The target was a bacterial uroporphyrin-III C-methyltransferase: MLKLDRIYAKPPQAGFRVLVDRLWPRGISKVAANLDLWAKDVAPTPALRQWFNHEPDKFTAFTQKYRAELDTNPAASDFVKTVAAQSQPVILLYGAKDEVHNHAQVLKEWLTEALNEQK

The starting antibody Fv, numbered sequentially along each chain, was: VH: EVQLVESGGGLVQPGGSLRLSCAASGFTSSYYDMNWVRQAPGKGLEWVSWILSDGSIIYYADSVKGRFTISRDNAKNSLSLQMNSLRDEDTAVYYCARDGPDDTDQPLDVWGQGTTVTVSS VL: DIQMTQSPSSVSASVGDRVTITCRASQGISDNLAWYQQKPGKAPKFLIYAASYLQSGVPSRFSGSGSGTDFTLTISSLQPEDFATYYCLQDFSPSLTFGGGTKVEIK

All structures and outcomes below were computed, and none was checked by experiment.

## Mutant 1: VL Asp91Val

Introduced into CDR-L3, VL Asp91Val improved predicted affinity and gave the current lead. The aspartate had no stable partner, and valine only grazed target Trp24. Nearby, however, VL Asn32 gained a hydrogen bond to that tryptophan's backbone, and VL Ala50 settled against target Leu23. Removing an unpaired charge probably let this patch fit more closely.

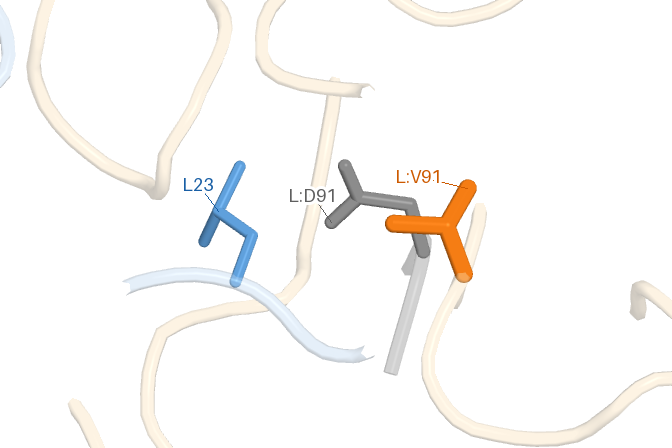
VL Asp91Val near target Leu23, with the old side chain gray, the new one orange and the target blue. These views use one predicted model apiece and draw its polar contacts as dashes; the text follows the consensus of the predictions, so the two can differ.

## Mutant 2: VL Asp31Arg/Phe92Leu

The binder was modified through VL Asp31Arg/Phe92Leu, and its modelled affinity fell. Arginine gave up the salt bridges to target Arg22 and Lys40. Leucine kept the phenylalanine's contact with target Trp24 but no longer reached Lys30 or Trp38. Either charge repulsion or reduced packing could have been responsible.

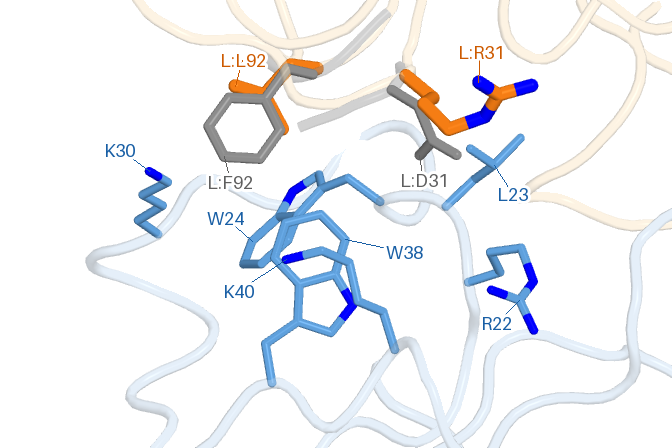
VL Asp31Arg/Phe92Leu with target Arg22, Trp24, Lys30, Trp38 and Lys40.

## Mutant 3: VH Pro101Leu

After VH Pro101Leu, predicted affinity was about level with the current lead, which was kept. Leucine lay against target His54 as proline had, so this CDR-H3 position seemed to accept either. The salt bridge from VL Asp31 to target Lys40 disappeared at no evident cost.

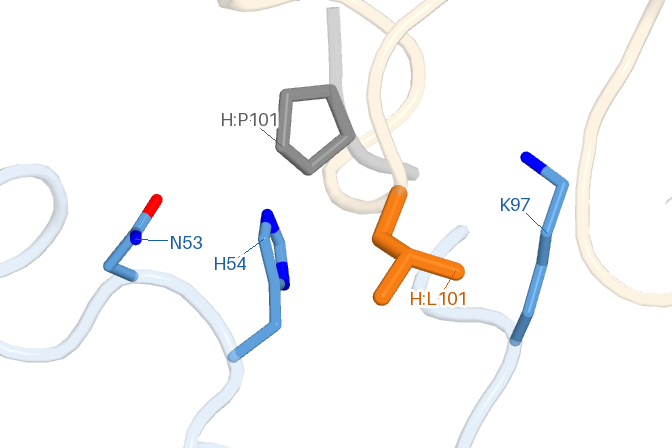
VH Pro101Leu beside target Asn53, His54 and Lys97.

## Mutant 4: VH 99 and VL 31, 32, 96

Together, VH Asp99Gln and VL Asp31Lys/Asn32Pro/Leu96Arg severely compromised predicted affinity. The mutant could not be placed reliably, so its contacts were unknown. Previously, VH Asp99 had paired with target Arg26 while VL Leu96 lay against it, and removing the acid while adding a positive charge plausibly repelled that arginine. The CDR-L1 substitutions also removed groups that had bonded to target Arg22, Lys40 and Trp24.

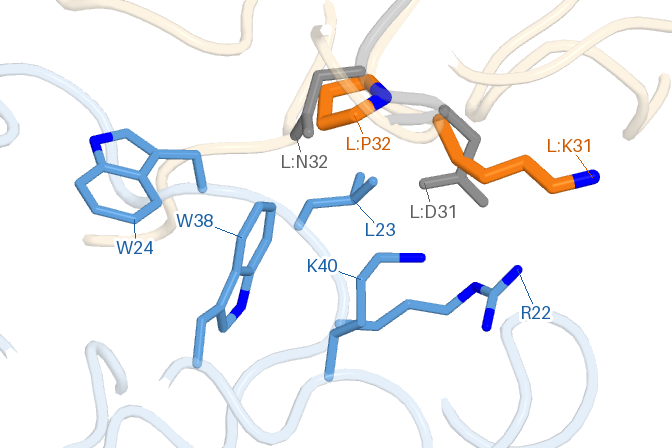
VL Asp31Lys/Asn32Pro overlaid on the earlier pose, near target Arg22, Trp24 and Lys40.

## Mutant 5: VL Pro94Gln

With VL Pro94Gln, computed affinity dropped. Proline had rested along target Gly27, Ile28 and Ser29, whereas glutamine retained only Ser29. Neighbouring contacts with target Leu23 and Trp24 were lost too, suggesting that the rigid ring held CDR-L3 in a shape that seated the wider patch.

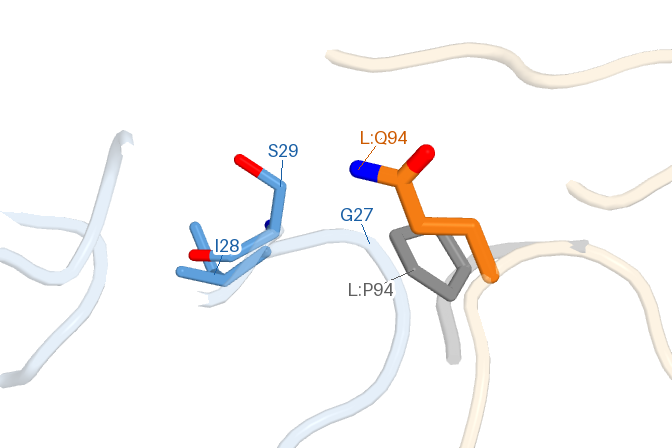
VL Pro94Gln along target Gly27, Ile28 and Ser29.

## Mutant 6: VH Trp50Gln

After VH Trp50Gln, the binder showed a large predicted loss in affinity. The CDR-H2 tryptophan had covered target Arg26 and Gly27. No dependable structure emerged for the mutant, but a small polar side chain probably could not replace that broad aromatic face.

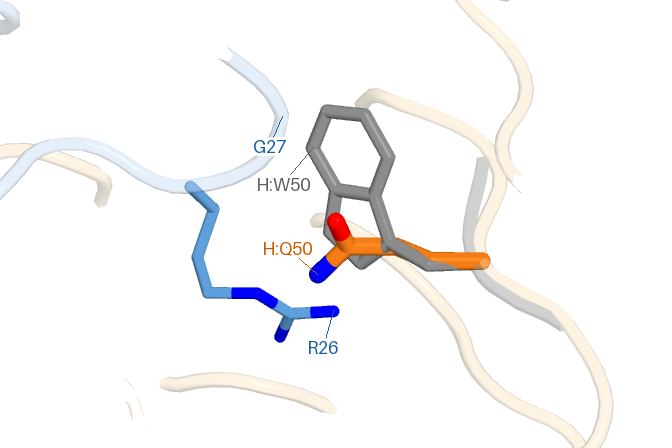
VH Trp50Gln overlaid on the earlier pose, with target Arg26 and Gly27.

## Mutant 7: VH Ser53Tyr/Ile57Ala

Introducing VH Ser53Tyr/Ile57Ala roughly conserved predicted affinity, and the pair was not kept. Tyrosine preserved the serine's contact with target Lys97 and added a hydrogen bond to target Arg6, while alanine lost the isoleucine's packing against target Tyr8. Gain and loss may have cancelled.

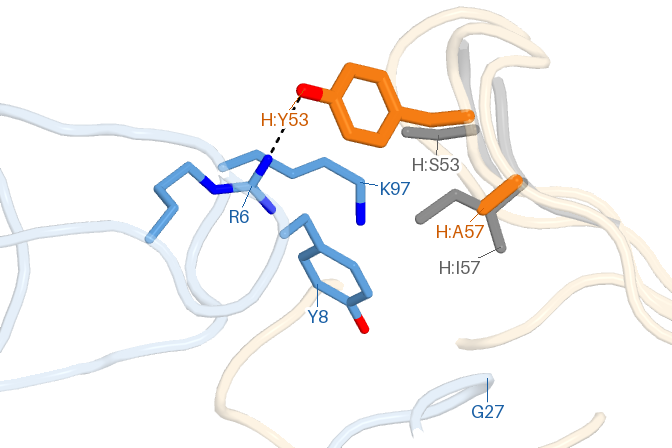
VH Ser53Tyr/Ile57Ala with target Arg6, Tyr8, Gly27 and Lys97.

## Mutant 8: VL Asp31Ala

The next substitution was VL Asp31Ala, and modelled affinity rose, making this the current lead. Alanine surrendered the salt bridges to target Arg22 and Lys40 and merely brushed Leu23. Those bridges may not have repaid the cost of stripping water from the charges. VH Asp102 also shifted from target Ala96 and Lys97 to Arg49 and His54, so the source of the gain was unclear.

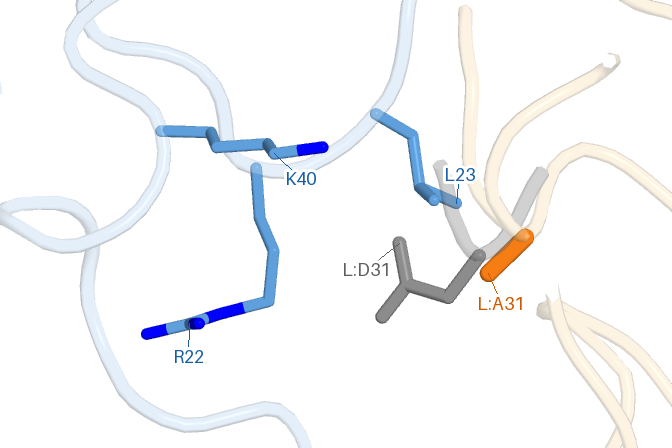
VL Asp31Ala near target Arg22, Leu23 and Lys40.

## Mutant 9: VL Asn32Ser

After VL Asn32Ser, predicted affinity was below that of the current lead. Asparagine had nestled against target Leu23 and Trp24, hydrogen bonding to the latter's backbone. Serine only skimmed them and was apparently too short to make that bond.

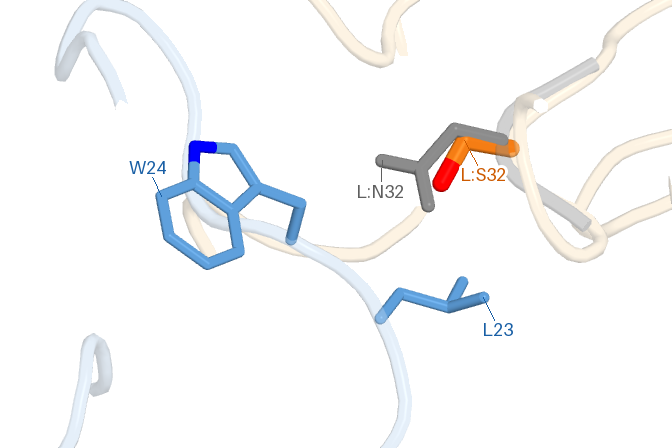
VL Asn32Ser beside target Leu23 and Trp24.

## Mutant 10: VH Tyr31Arg and VL Ala31Glu

Combining VH Tyr31Arg with VL Ala31Glu improved computed affinity, and both were carried forward. Arginine, like tyrosine, lightly touched target Lys97, and it also approached target Asp98. Glutamate grazed target Leu23 as alanine had. Longer-range charge attraction may have helped, but these faint contacts did not explain the gain.

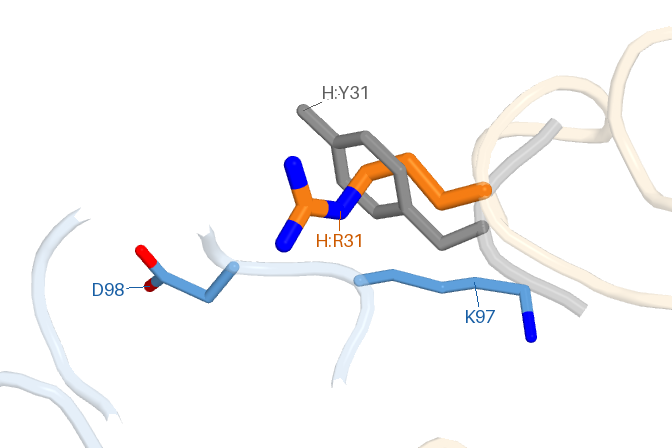
VH Tyr31Arg near target Lys97 and Asp98.

## Mutant 11: VL Asn32Pro

With VL Asn32Pro alone, predicted affinity fell sharply. Proline still met target Leu23 but lost the packing and hydrogen bond at target Trp24, which also slipped away from VL Phe92. Proline has no hydrogen bond donor and may additionally have distorted CDR-L1.

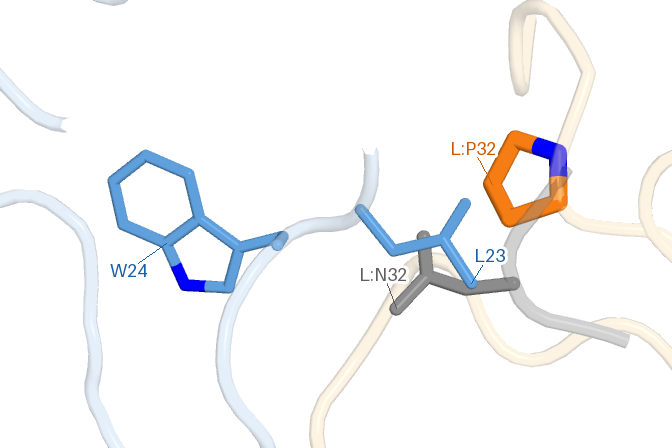
VL Asn32Pro beside target Leu23 and Trp24.

## Mutant 12: VH Leu52Phe and VL Leu96Ser

After VH Leu52Phe and VL Leu96Ser, the binder showed a predicted gain in affinity and became the current lead. Phenylalanine kept the contact with target Tyr8 and extended to Lys97. Serine replaced nonpolar packing against target Arg26 with a hydrogen bond, while VL Val91 took up packing there. A hydroxyl suits arginine's charged tip, though either substitution could have supplied the benefit.

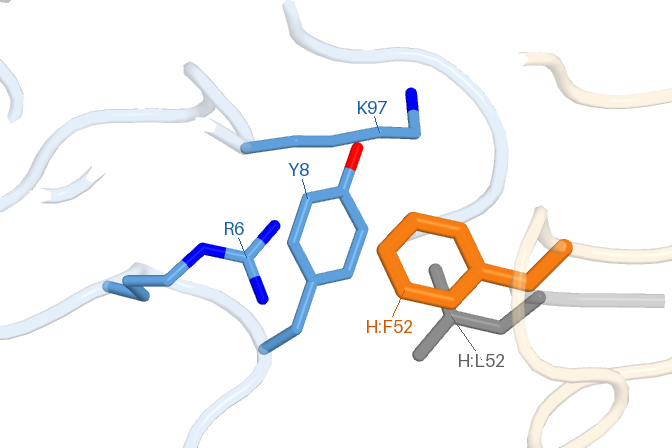
VH Leu52Phe with target Arg6, Tyr8 and Lys97.

## Mutant 13: VH Arg31Gly and VL Phe92Ser

Introduced together, VH Arg31Gly and VL Phe92Ser greatly weakened modelled affinity. Glycine remained marginal to target Lys97, as arginine had been. Serine, however, lost the ring's packing across target Trp24, Lys30 and Trp38. That made VL 92 the likelier cause, consistent with the earlier leucine mutant, although neither isolated it.

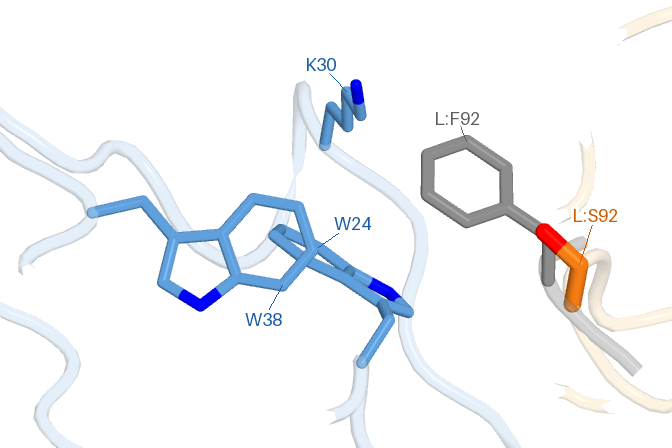
VL Phe92Ser among target Trp24, Lys30 and Trp38.

## Mutant 14: VH 57, 103, 109 and VL 31

The binder received VH Ile57Leu/Asp103Gly/Asp109Gly and VL Glu31Lys, and predicted affinity held about steady, so none was retained. Leucine still met target Tyr8, VH 109 stayed out of contact, and VL 31 remained peripheral despite its reversed charge. VH Gly103 lost the salt bridge to target Arg49, but VH Asp102 picked it up, perhaps compensating.

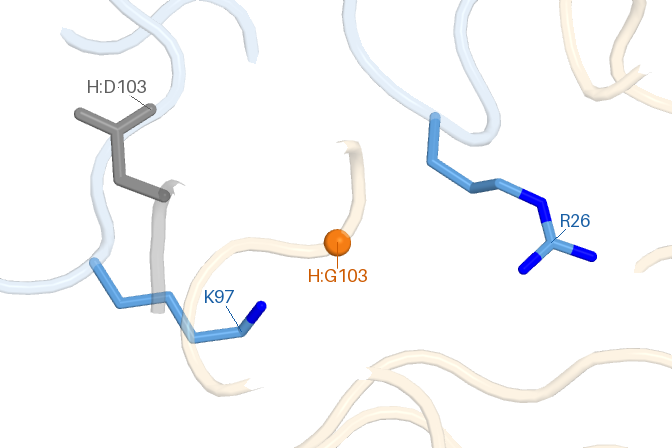
VH Asp103Gly near target Arg26 and Lys97, with the earlier binder overlaid on the new pose.

## Mutant 15: VH 53, 101, 103 and VL 53

After VH Ser53Asp/Pro101Tyr/Asp103Pro and VL Tyr53Ile, computed affinity exceeded that of the current lead, and all were kept. VH Asp53 turned a simple contact with target Lys97 into a salt bridge. Where proline had only brushed target Asn53, VH Tyr101 lay against target His54 and Lys97, bonding to the latter through its own backbone.

VH Pro103 gave up target Arg49 to nestle among Tyr8, Pro25, Arg26 and Gly95, forming a main-chain hydrogen bond with Arg26. VL Ile53 loosened the tyrosine's contact with target Pro46. A closer CDR-H3 fit and the new charge pair plausibly contributed, but their shares could not be separated.

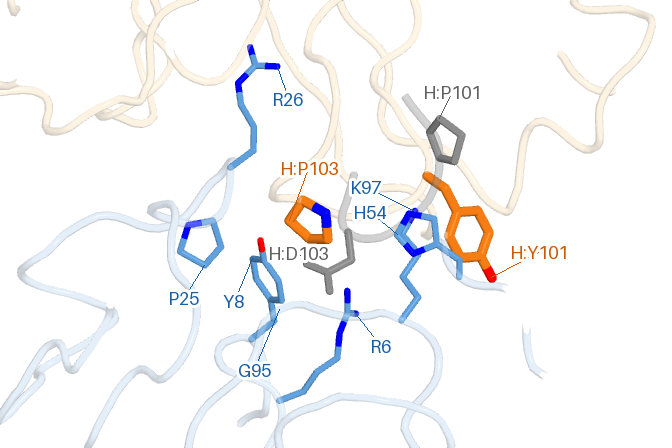
VH Pro101Tyr/Asp103Pro with target Tyr8, Pro25, Arg26, His54 and Lys97, the earlier binder overlaid on the new pose.

## Mutant 16: VH 53 and VL 30, 31, 32

Adding VH Asp53Arg and VL Ser30Met/Glu31Gln/Asn32Trp badly compromised predicted affinity and left no trustworthy pose. Judging from the old contacts, arginine would have faced a like charge in target Lys97. Bulky methionine and tryptophan also replaced small residues that had hydrogen bonded to target Lys40 and Trp24, possibly crowding that patch.

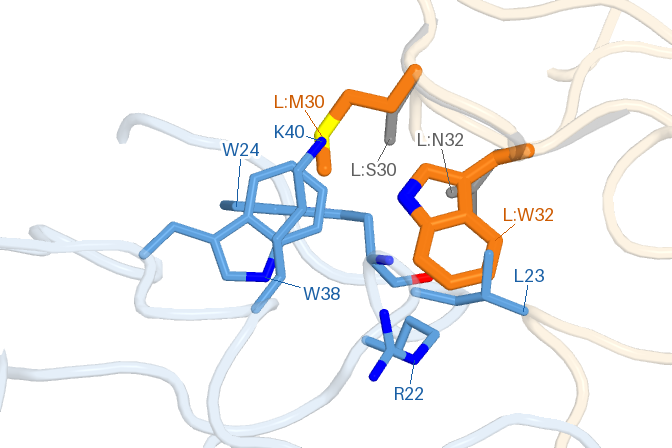
VL Ser30Met/Asn32Trp overlaid on the earlier pose, near target Leu23, Trp24, Trp38 and Lys40.

## Mutant 17: VH 53, 57 and VL 32, 53

With VH Asp53Arg/Ile57Thr and VL Asn32Lys/Ile53Tyr, modelled affinity fell steeply, and the binding geometry was again uncertain. Reversing the charge opposite target Lys97 and removing the asparagine at target Trp24 were the likeliest causes. VH 57 had seemed tolerant, and VL Tyr53 simply restored the starting residue.

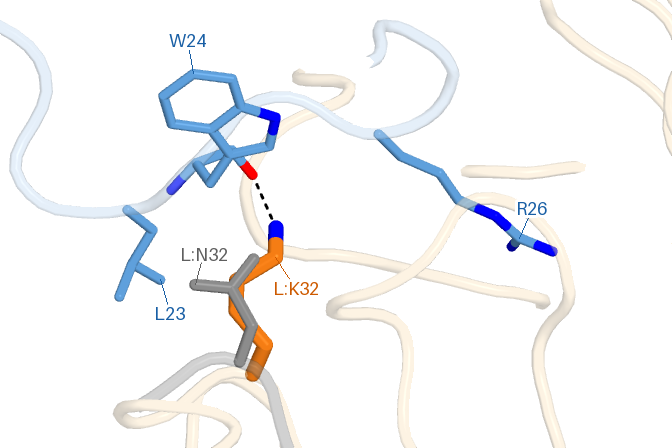
VL Asn32Lys with target Leu23, Trp24 and Arg26.

## What the predictions favored

Mutant 15 was the best overall, with far better predicted affinity than the start. It carried VH Tyr31Arg/Leu52Phe/Ser53Asp/Pro101Tyr/Asp103Pro and VL Asp31Glu/Tyr53Ile/Asp91Val/Leu96Ser.

Its sequence was: VH: EVQLVESGGGLVQPGGSLRLSCAASGFTSSRYDMNWVRQAPGKGLEWVSWIFDDGSIIYYADSVKGRFTISRDNAKNSLSLQMNSLRDEDTAVYYCARDGYDPTDQPLDVWGQGTTVTVSS VL: DIQMTQSPSSVSASVGDRVTITCRASQGISENLAWYQQKPGKAPKFLIYAASILQSGVPSRFSGSGSGTDFTLTISSLQPEDFATYYCLQVFSPSSTFGGGTKVEIK

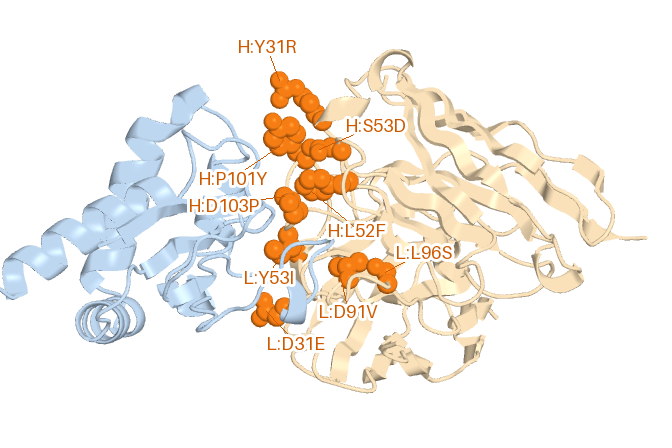
The final complex, with the target pale blue, the binder pale orange and the substituted side chains as orange spheres.

The predictions favored a close fit around the target loop from Leu23 to Ser29. Single substitutions supported tryptophan at VH 50, a hydrogen-bonding asparagine at VL 32, rigid proline at VL 94 and valine over an unpaired acid at VL 91. Combined substitutions suggested aromatic rings at VL 92, VH 52 and VH 101, proline at VH 103, VH Asp99 and VL Ser96 around target Arg26, and an acid at VH 53 facing target Lys97.

VL 31 tolerated varied side chains and did not need its salt bridges. The changes to avoid, as modelled, were replacing VL Asn32 or Pro94, shrinking the aromatics at VH 50 or VL 92, and probably placing positive charge opposite target Arg26 or Lys97.